Biochemist: Which surface does this minibinder cover? The target is a HEAT repeat domain-containing protein from Paenibacillus, possibly just one domain of it.

Target sequence: MEVWIEVIENHPQMRFWVAQNKSIPHEIMEILSGDSSERVRSMIASKSRLPEYLQIKMAQDHDPLVRQRIVFNKKAFTQVLQLLVQDEDQDIREKANQRLSQILND

Starting binder: MLSPEEKAEHKEQLRDLIDLAERLGREGSAEKAREMATLARTARRQIAAIENDEEFDPEADDDD

Folding the sequences together gives this model.
């Protein structure tokens, strides 16, 4: 844990590359999910291991690019998709409805 | 496709990351060394992808 913190806090220019690692601890995913850079947050939003509480947080990100990554995440939870059907962005709403419709037809 | 300047910049950042990870791994416990070795390994794969004009897919190694 502390070595991950050393990298992302004392070398913030490397956060984008760190975010591309599958093995980053959940605590590091949480920190990076709040990064000022949309590129970093979008990488976290795409993770198949992203826990539900972070998916919920990032589905409410102010940047539609991050929310778009959530709605396209193949591991998106049904509850998260239900939040995104009310999104202000039309493309995000349409994708969320499409995915929920697929679940209901099962 | 990245420009030659973008490729050089990204590779330099990744080499710096590898050097940092290896230093932190040498200074730490066996668990910390393993964590930093994983970080360095991924960074080396990212360099190779840049050198081969390939996109790095972070989900390609996912066991989902």
């Amino acid at each position: 844990m502390e070595v991950w913190i050393e990298v992302i806090e004392n070398h913030p220019q490397m956060r984008f590359w760190v975010a591309q690692n599958k093995s980053i601890p959940h605590e590091i995913m949480e920190i990076l999910s709040g990064d000022s850079s949309e590129r970093v947050r979008s990488m976290i939003a795409s993770k198949s291991r992203l826990p539900e509480y972070l998916q919920i947080k990032m589905a409410q990100d102010h940047d539609p690019l991050v929310r778009q990554r959530i709605v396209f995440n193949k591991k998106a939870f049904t509850q998260v998709l239900q939040l995104l059907v009310q999104d202000e962005d039309q493309d995000i709403r349409e994708k969320a409805n499409q995915r929920l419709s697929q679940i209901l037809n099962d | 496709m990245l420009s030659p300047e973008e490729k050089a910049e990204h590779k330099e950042q990744l080499r710096d990351l590898i050097d940092l990870a290896e230093r932190l791994g040498r200074e730490g416990s066996a668990e910390k060394a393993r964590e930093m070795a994983t970080l360095a390994r991924t960074a080396r794969r990212q360099i190779a992808a840049i050198e081969n004009d390939e996109e790095f897919d972070p989900e390609a190694d996912d066991d989902d």

Structural biologist: The binder's two helices lie over a largely hydrophobic patch of the target, including Val3, Trp4, Val7, Met14, Trp17 and Val18, bordered by Gln20 and Asn21. Its acidic tail reaches the target's Lys22, Lys47 and Ser48. All structures and binding effects here are computed, not measured. Each mutant is compared with the template, meaning the best design so far.

Biochemist: How does a mutant with methionine 36 to leucine, threonine 42 to leucine and aspartate 64 to serine stack up against the template?

Structural biologist: Far behind in predicted binding, with no reliable placement on the target. In the template, Met36 rests on the target's Val3 and Trp4, Thr42 hydrogen bonds to its Asn21, and Asp64 makes no lasting contact. Either helix change could be responsible.

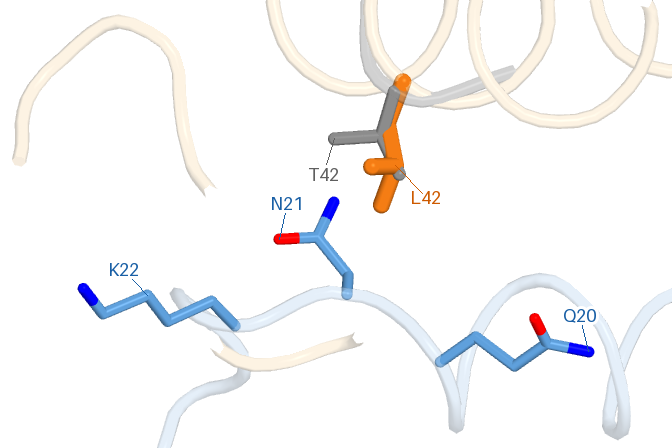
Threonine 42 to leucine near the target's Gln20, Asn21 and Lys22, with the old side chain gray, the new one orange and target residues blue. In every panel, a dashed line is a polar contact in that particular model; some don't hold up in repeat predictions, and the text doesn't count them.

Biochemist: If built, would leucine 17 to phenylalanine, glutamate 35 to aspartate and leucine 39 to isoleucine beat the template?

Structural biologist: Probably not; it is predicted to fall short. Phe17 reaches beyond the target's Met14 to Trp17 and Val18, and Asp35 adds a hydrogen bond to Trp4. But Ile39 loses the target's Val18, and the binder's Met36 comes off Trp4. The new contacts may not make up for looser packing along the second helix.

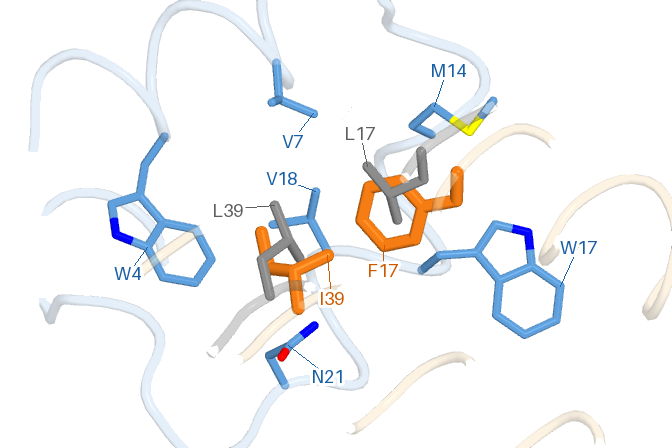
Leucine 17 to phenylalanine and leucine 39 to isoleucine, with the target's Trp4, Met14, Trp17 and Val18.

Biochemist: Does aspartate 61 to proline, in the tail, raise binding?

Structural biologist: It doesn't; predicted binding is flat. Asp61 lies against the target's Lys22 and hydrogen bonds to it through the backbone, whereas proline only grazes it. That attachment seems dispensable.

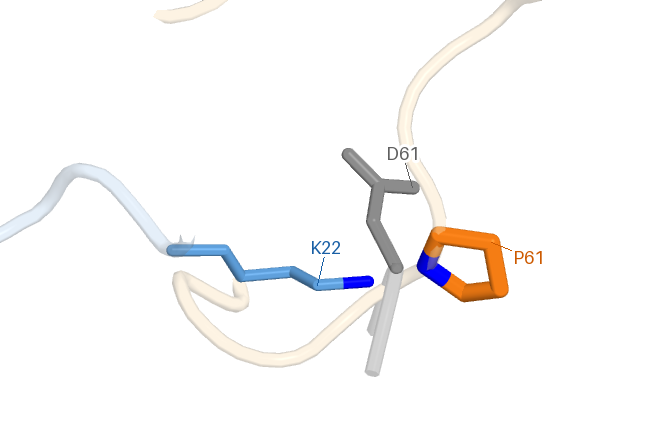
Aspartate 61 to proline beside the target's Lys22.

Biochemist: Is threonine 42 to leucine favourable or unfavourable on its own?

Structural biologist: Strongly unfavourable in the prediction, which finds no convincing complex. Threonine both touches and hydrogen bonds to the target's Asn21; leucine is bulkier and has no hydroxyl, so it probably suits this polar spot poorly. This change alone could account for the first mutant's result.

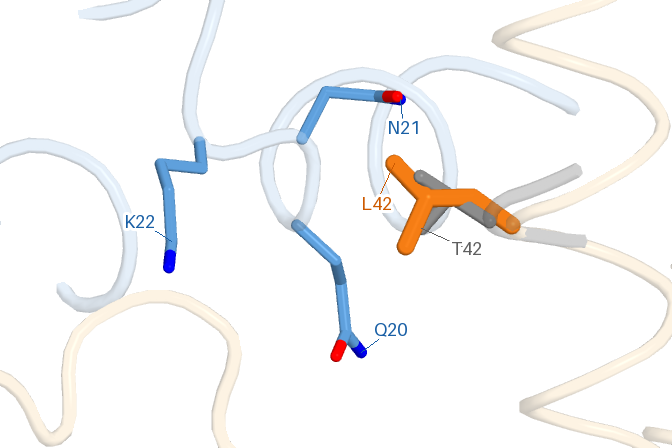
Threonine 42 to leucine beside the target's Gln20, Asn21 and Lys22.

Biochemist: Is histidine 10 to aspartate an improvement?

Structural biologist: No, it's predicted to be on par. Both residues sit against the target's Trp17, so a ring seems unnecessary at this position on the first helix. The binder's Phe56 also settles on the target's Gln20, without evident benefit.

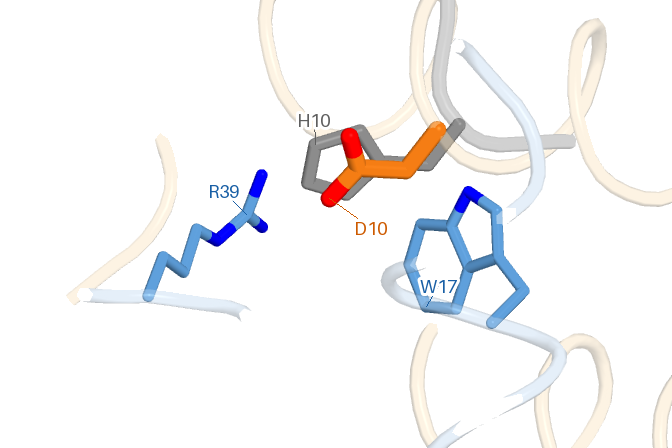
Histidine 10 to aspartate, with the target's Trp17 and Arg39.

Biochemist: Weaker or stronger with leucine 17 to asparagine, glutamate 35 to leucine and aspartate 61 to leucine?

Structural biologist: Weaker, as modelled, and its position is uncertain. The original residues touch the target's Met14, Trp4 and Lys22, respectively. A polar asparagine facing methionine is a plausible cost, though I can't separate it from the other changes.

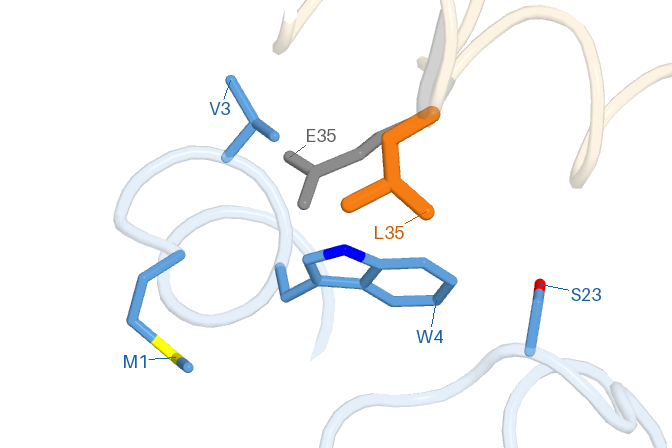
Glutamate 35 to leucine, overlaid on the template's pose, near the target's Val3 and Trp4.

Biochemist: Where does aspartate 62 to glutamate stand against the template?

Structural biologist: Roughly level in predicted binding. The tail's Asp62 hydrogen bonds to the target's Ser48; the longer glutamate gives that up and merely brushes Lys22. That bond apparently contributes little.

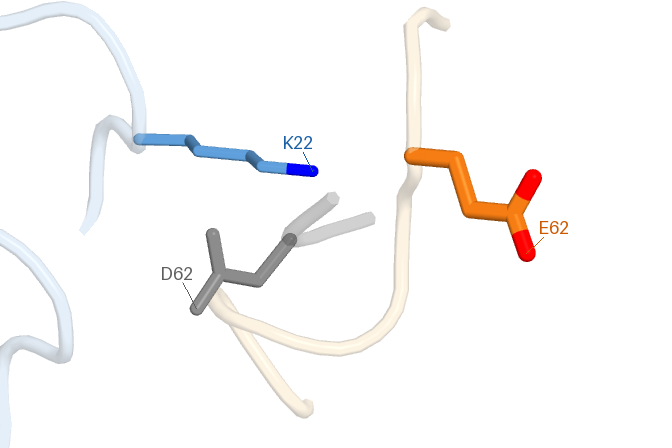
Aspartate 62 to glutamate near the target's Lys22, with the old binder overlaid on the new pose.

Biochemist: Would leucine 39 to isoleucine, glutamine 46 to methionine and aspartate 62 to asparagine outdo the template?

Structural biologist: Probably not; the prediction puts it far below, with no trustworthy pose. Leu39 normally bridges the target's Trp4 and Val18, Gln46 touches its Trp17 and hydrogen bonds to Gln20, and Asp62 meets Ser48. Both mutants with Ile39 lose ground, so branching near the backbone may fit badly there, but neither isolates it.

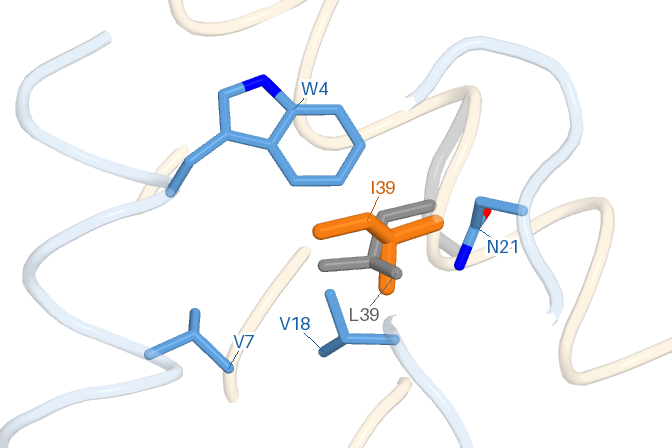
Leucine 39 to isoleucine among the target's Trp4, Val7, Val18 and Asn21.

Biochemist: Do lysine 32 to glutamate, glutamine 46 to isoleucine and alanine 49 to histidine raise binding?

Structural biologist: They do, by a large predicted margin, and this becomes the template. Ile46 trades the hydrogen bond to the target's Gln20 for packing against both Gln20 and Trp17. Glu32 still touches the target's Val3, but replaces a salt bridge to Glu2 with a nearby like charge, which hardly explains a gain. His49 makes no stable contact, while the binder's Ala60 gains a backbone hydrogen bond to the target's Lys22. Hydrophobic packing by Ile46 is a reasonable explanation, but the credit belongs to the set.

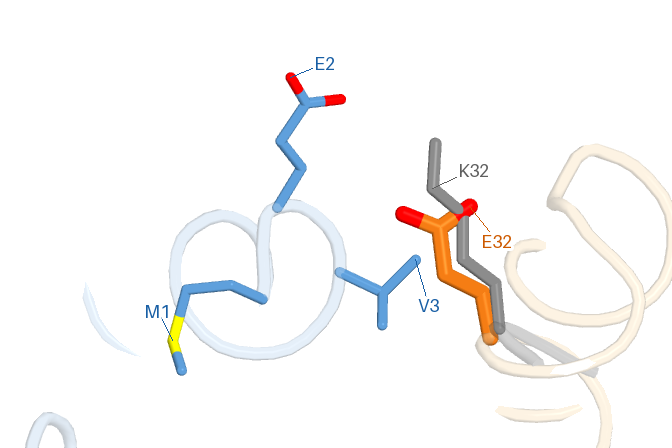
Lysine 32 to glutamate beside the target's Met1, Glu2 and Val3.

Biochemist: Is methionine 36 to phenylalanine favourable?

Structural biologist: It is predicted to be very unfavourable, leaving no dependable binding arrangement. Flexible methionine fits against the target's Val3 and Trp4, where a rigid ring probably cannot. The earlier Leu36 mutant is consistent with a shape requirement, though Leu42 confounds it.

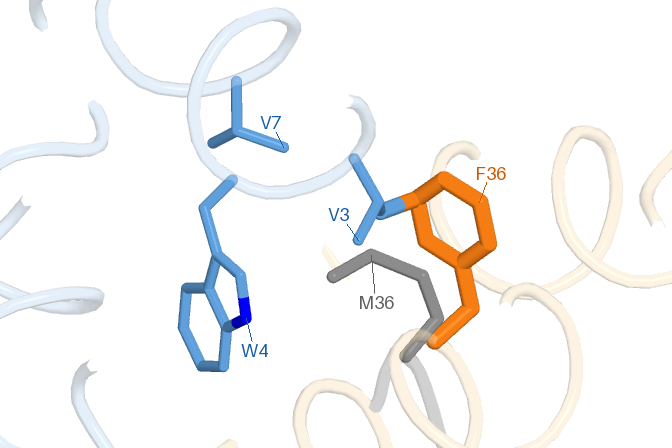
Methionine 36 to phenylalanine against the target's Val3, Trp4 and Val7.

Biochemist: Is it an improvement to combine leucine 17 to phenylalanine, glutamate 32 to methionine, glutamate 35 to threonine and phenylalanine 56 to leucine?

Structural biologist: No, it's a big step backward in the prediction, and the docking is unresolved. In the template, those positions meet the target's Met14, Val3, Trp4 and, faintly, Gln20. Phe17 again appears in a poorer mutant, but again with company.

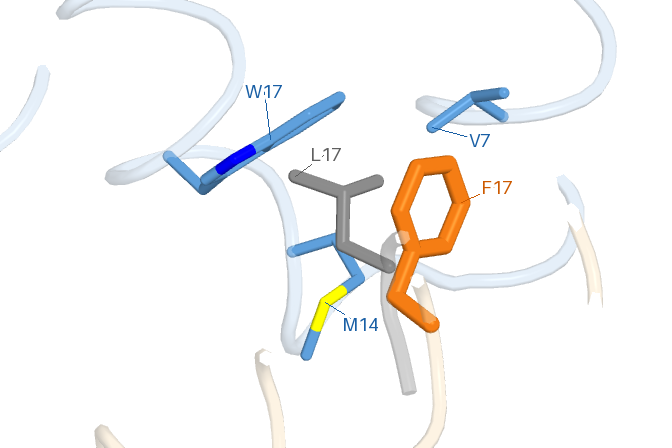
Leucine 17 to phenylalanine near the target's Val7, Met14 and Trp17.

Biochemist: Weaker or stronger with threonine 38 to serine?

Structural biologist: Stronger, by prediction, so Ser38 joins the template. Threonine only skims the target's Asn21 and Ser23, while serine hydrogen bonds to Asn21 through both side chain and backbone. The binder's Glu35 also gains a hydrogen bond to the target's Trp4, and Thr42 now touches Gln20. Dropping the methyl group may let the second helix seat more snugly while keeping a hydroxyl.

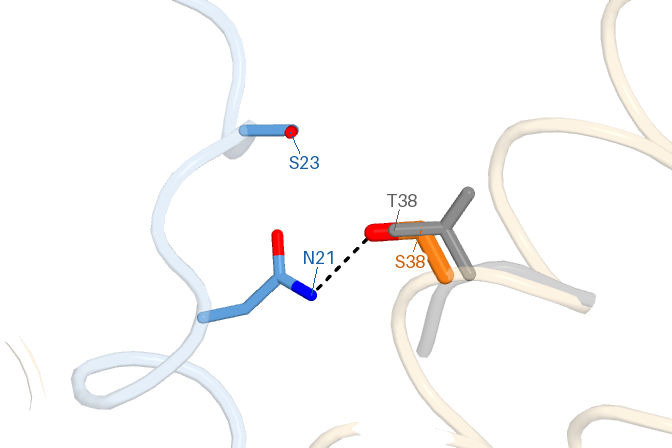
Threonine 38 to serine beside the target's Asn21 and Ser23.

Biochemist: How does leucine 20 to phenylalanine, with leucine 24 to isoleucine, glutamate 35 to arginine and leucine 39 to alanine, compare?

Structural biologist: Far behind in modelled binding, without a credible pose. Leu20 normally covers the target's Val7 and His11, and Leu24 its Val3 and Glu6. Glu35 and Leu39 both hold the target's Trp4. Arginine cannot accept glutamate's hydrogen bond and alanine offers little surface, so the grip on Trp4 may suffer, although no change is isolated.

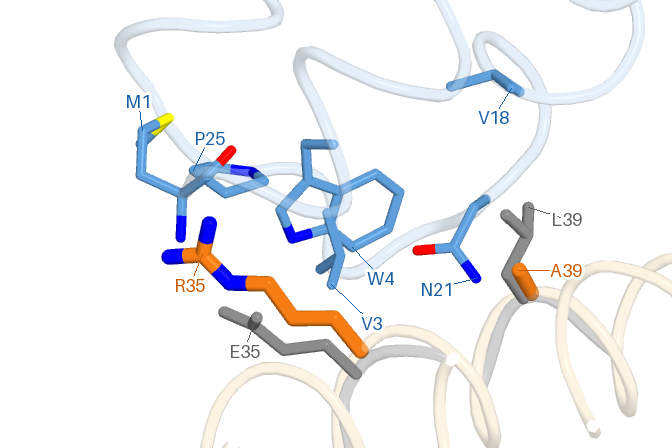
Glutamate 35 to arginine and leucine 39 to alanine, overlaid on the template's pose, near the target's Trp4, Val18 and Asn21.

Biochemist: Would proline 58 to glutamine bind better than the template?

Structural biologist: Probably not; they're expected to be even. Proline rests on the target's Gln20 and Met43, while glutamine scarcely reaches Met43. The binder's Phe56 shifts from the target's Gln20 to Trp17, and Glu59 loses its packing and salt bridge with Lys47. The tail seems able to rearrange at little cost.

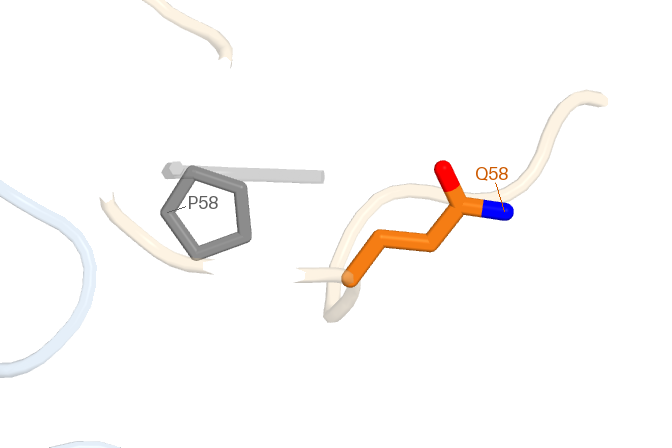
Proline 58 to glutamine, with the old binder overlaid on the new pose and no target residue close enough to draw.

Biochemist: Does binding rise with leucine 39 to aspartate, glutamate 59 to leucine and aspartate 61 to lysine?

Structural biologist: It doesn't; predicted binding drops sharply, and no clear pose emerges. Asp39 would put a charge against the target's Trp4 and Val18, my main suspect. But Leu59 also removes the side chain that binds the target's Lys47 and Ser48, and Lys61 brings positive charge near its Lys22.

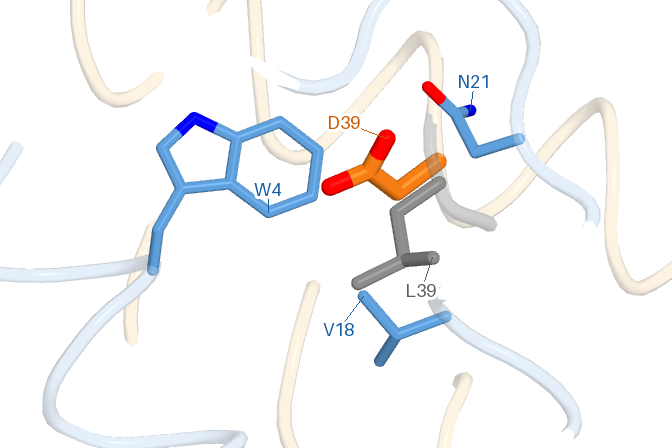
Leucine 39 to aspartate, overlaid on the template's pose, with the target's Trp4, Val18 and Asn21.

Biochemist: Favourable or unfavourable: methionine 1 to proline, histidine 10 to aspartate, aspartate 19 to alanine and alanine 60 to isoleucine?

Structural biologist: Favourable, as computed, and all four enter the template. Asp10 keeps histidine's contact with the target's Trp17 and looked neutral alone earlier. The other positions have no persistent target contact before or after. The binder's Asp62 now lies against the target's Lys22 and hydrogen bonds to its backbone, while Glu59 loses its salt bridge to Lys47. These contacts don't clearly explain the gain.

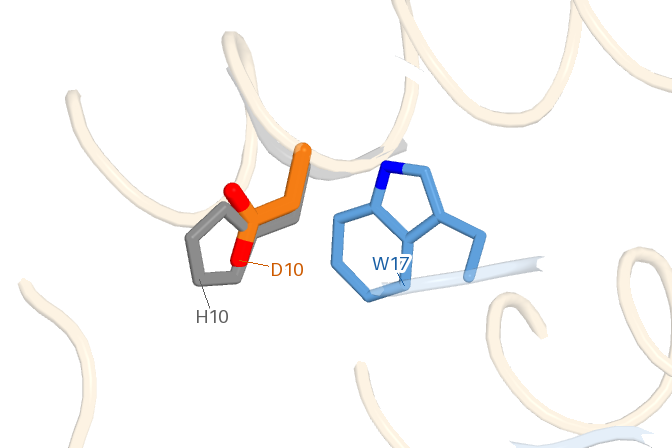
Histidine 10 to aspartate against the target's Trp17.

Biochemist: Are leucine 14 to isoleucine, phenylalanine 56 to leucine and glutamate 59 to glutamine an improvement?

Structural biologist: No, a predicted step backward. Ile14 stays on the target's Trp17, and the binder's Leu17 gains contact with Val18. However, Leu56 leaves the target's Gln20 and only grazes Trp17, and Gln59 lets go of Lys47 and Ser48. The binder's Pro58 also loses Gln20, and Asp62 its hydrogen bond to Lys22. Releasing so much of the tail at once may be the cost.

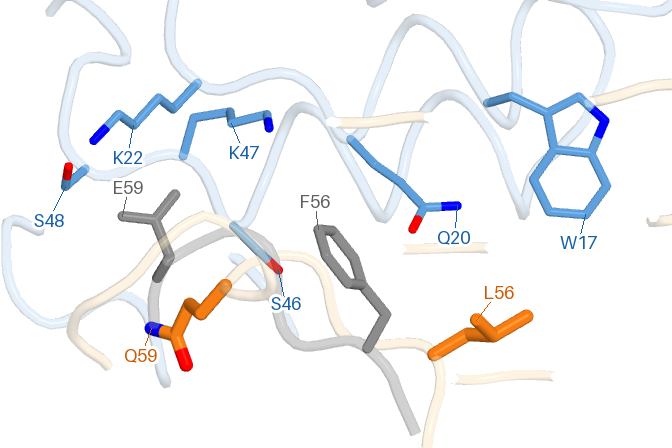
Glutamate 59 to glutamine and phenylalanine 56 to leucine, with the target's Trp17, Gln20, Lys47 and Ser48.

Biochemist: Weaker or stronger with leucine 24 to isoleucine alone?

Structural biologist: Neither, in the prediction, so the template keeps leucine. Both side chains cover the target's Val3 and Glu6, suggesting this spot accepts either shape.

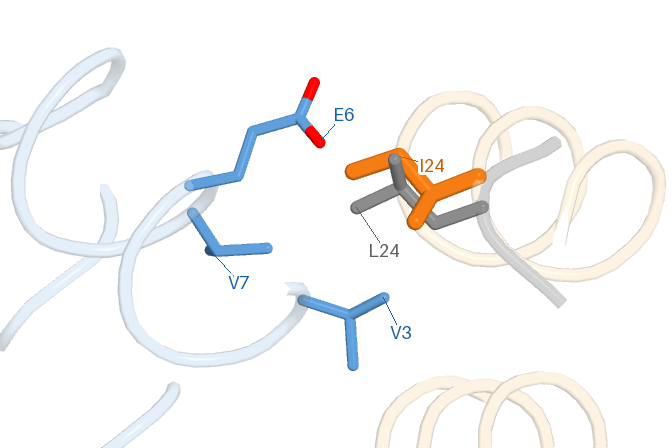
Leucine 24 to isoleucine beside the target's Val3, Glu6 and Val7.

Biochemist: Which design comes out best overall?

Structural biologist: The template carrying Pro1, Asp10, Ala19, Glu32, Ser38, Ile46, His49 and Ile60. It is predicted to bind far better than the start, with a confidently modelled interface.

Final binder: PLSPEEKAEDKEQLRDLIALAERLGREGSAEEAREMASLARTARRIIAHIENDEEFDPEIDDDD

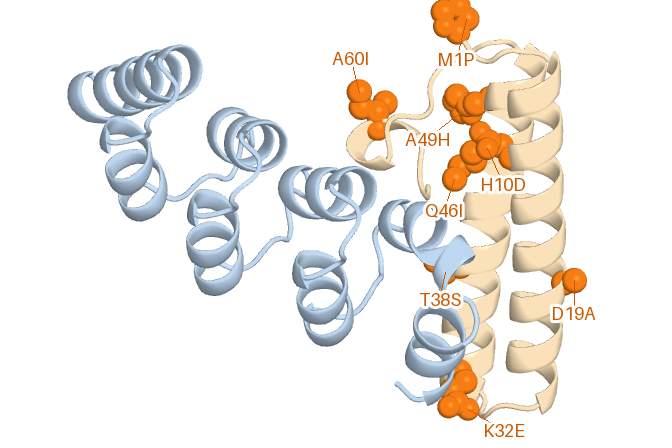
The final complex, with the target pale blue, the binder pale orange and side chains that differ from the start as orange spheres.

Biochemist: So what does this target want from a binder?

Structural biologist: The predictions favor a close-fitting, nonaromatic hydrophobic face. That means Met36 on the target's Val3 and Trp4, Leu39 between its Trp4 and Val18, and Ile46 on its Trp17 and Gln20, with the binder's leucines 14, 17, 20 and 24 completing the cover. They favor small hydroxyl side chains, Ser38 and Thr42, at the target's Asn21, and retain Glu35 as a hydrogen bond partner for its Trp4. The tail tolerates several single changes, but Phe56 and Glu59 seem worth keeping for the target's Gln20, Lys47 and Ser48.

The clearest things to avoid are phenylalanine at binder position 36 and leucine at 42, each predicted to be very damaging alone. Replacing Leu17 or Leu39 also looks risky, though that evidence comes only from combined changes.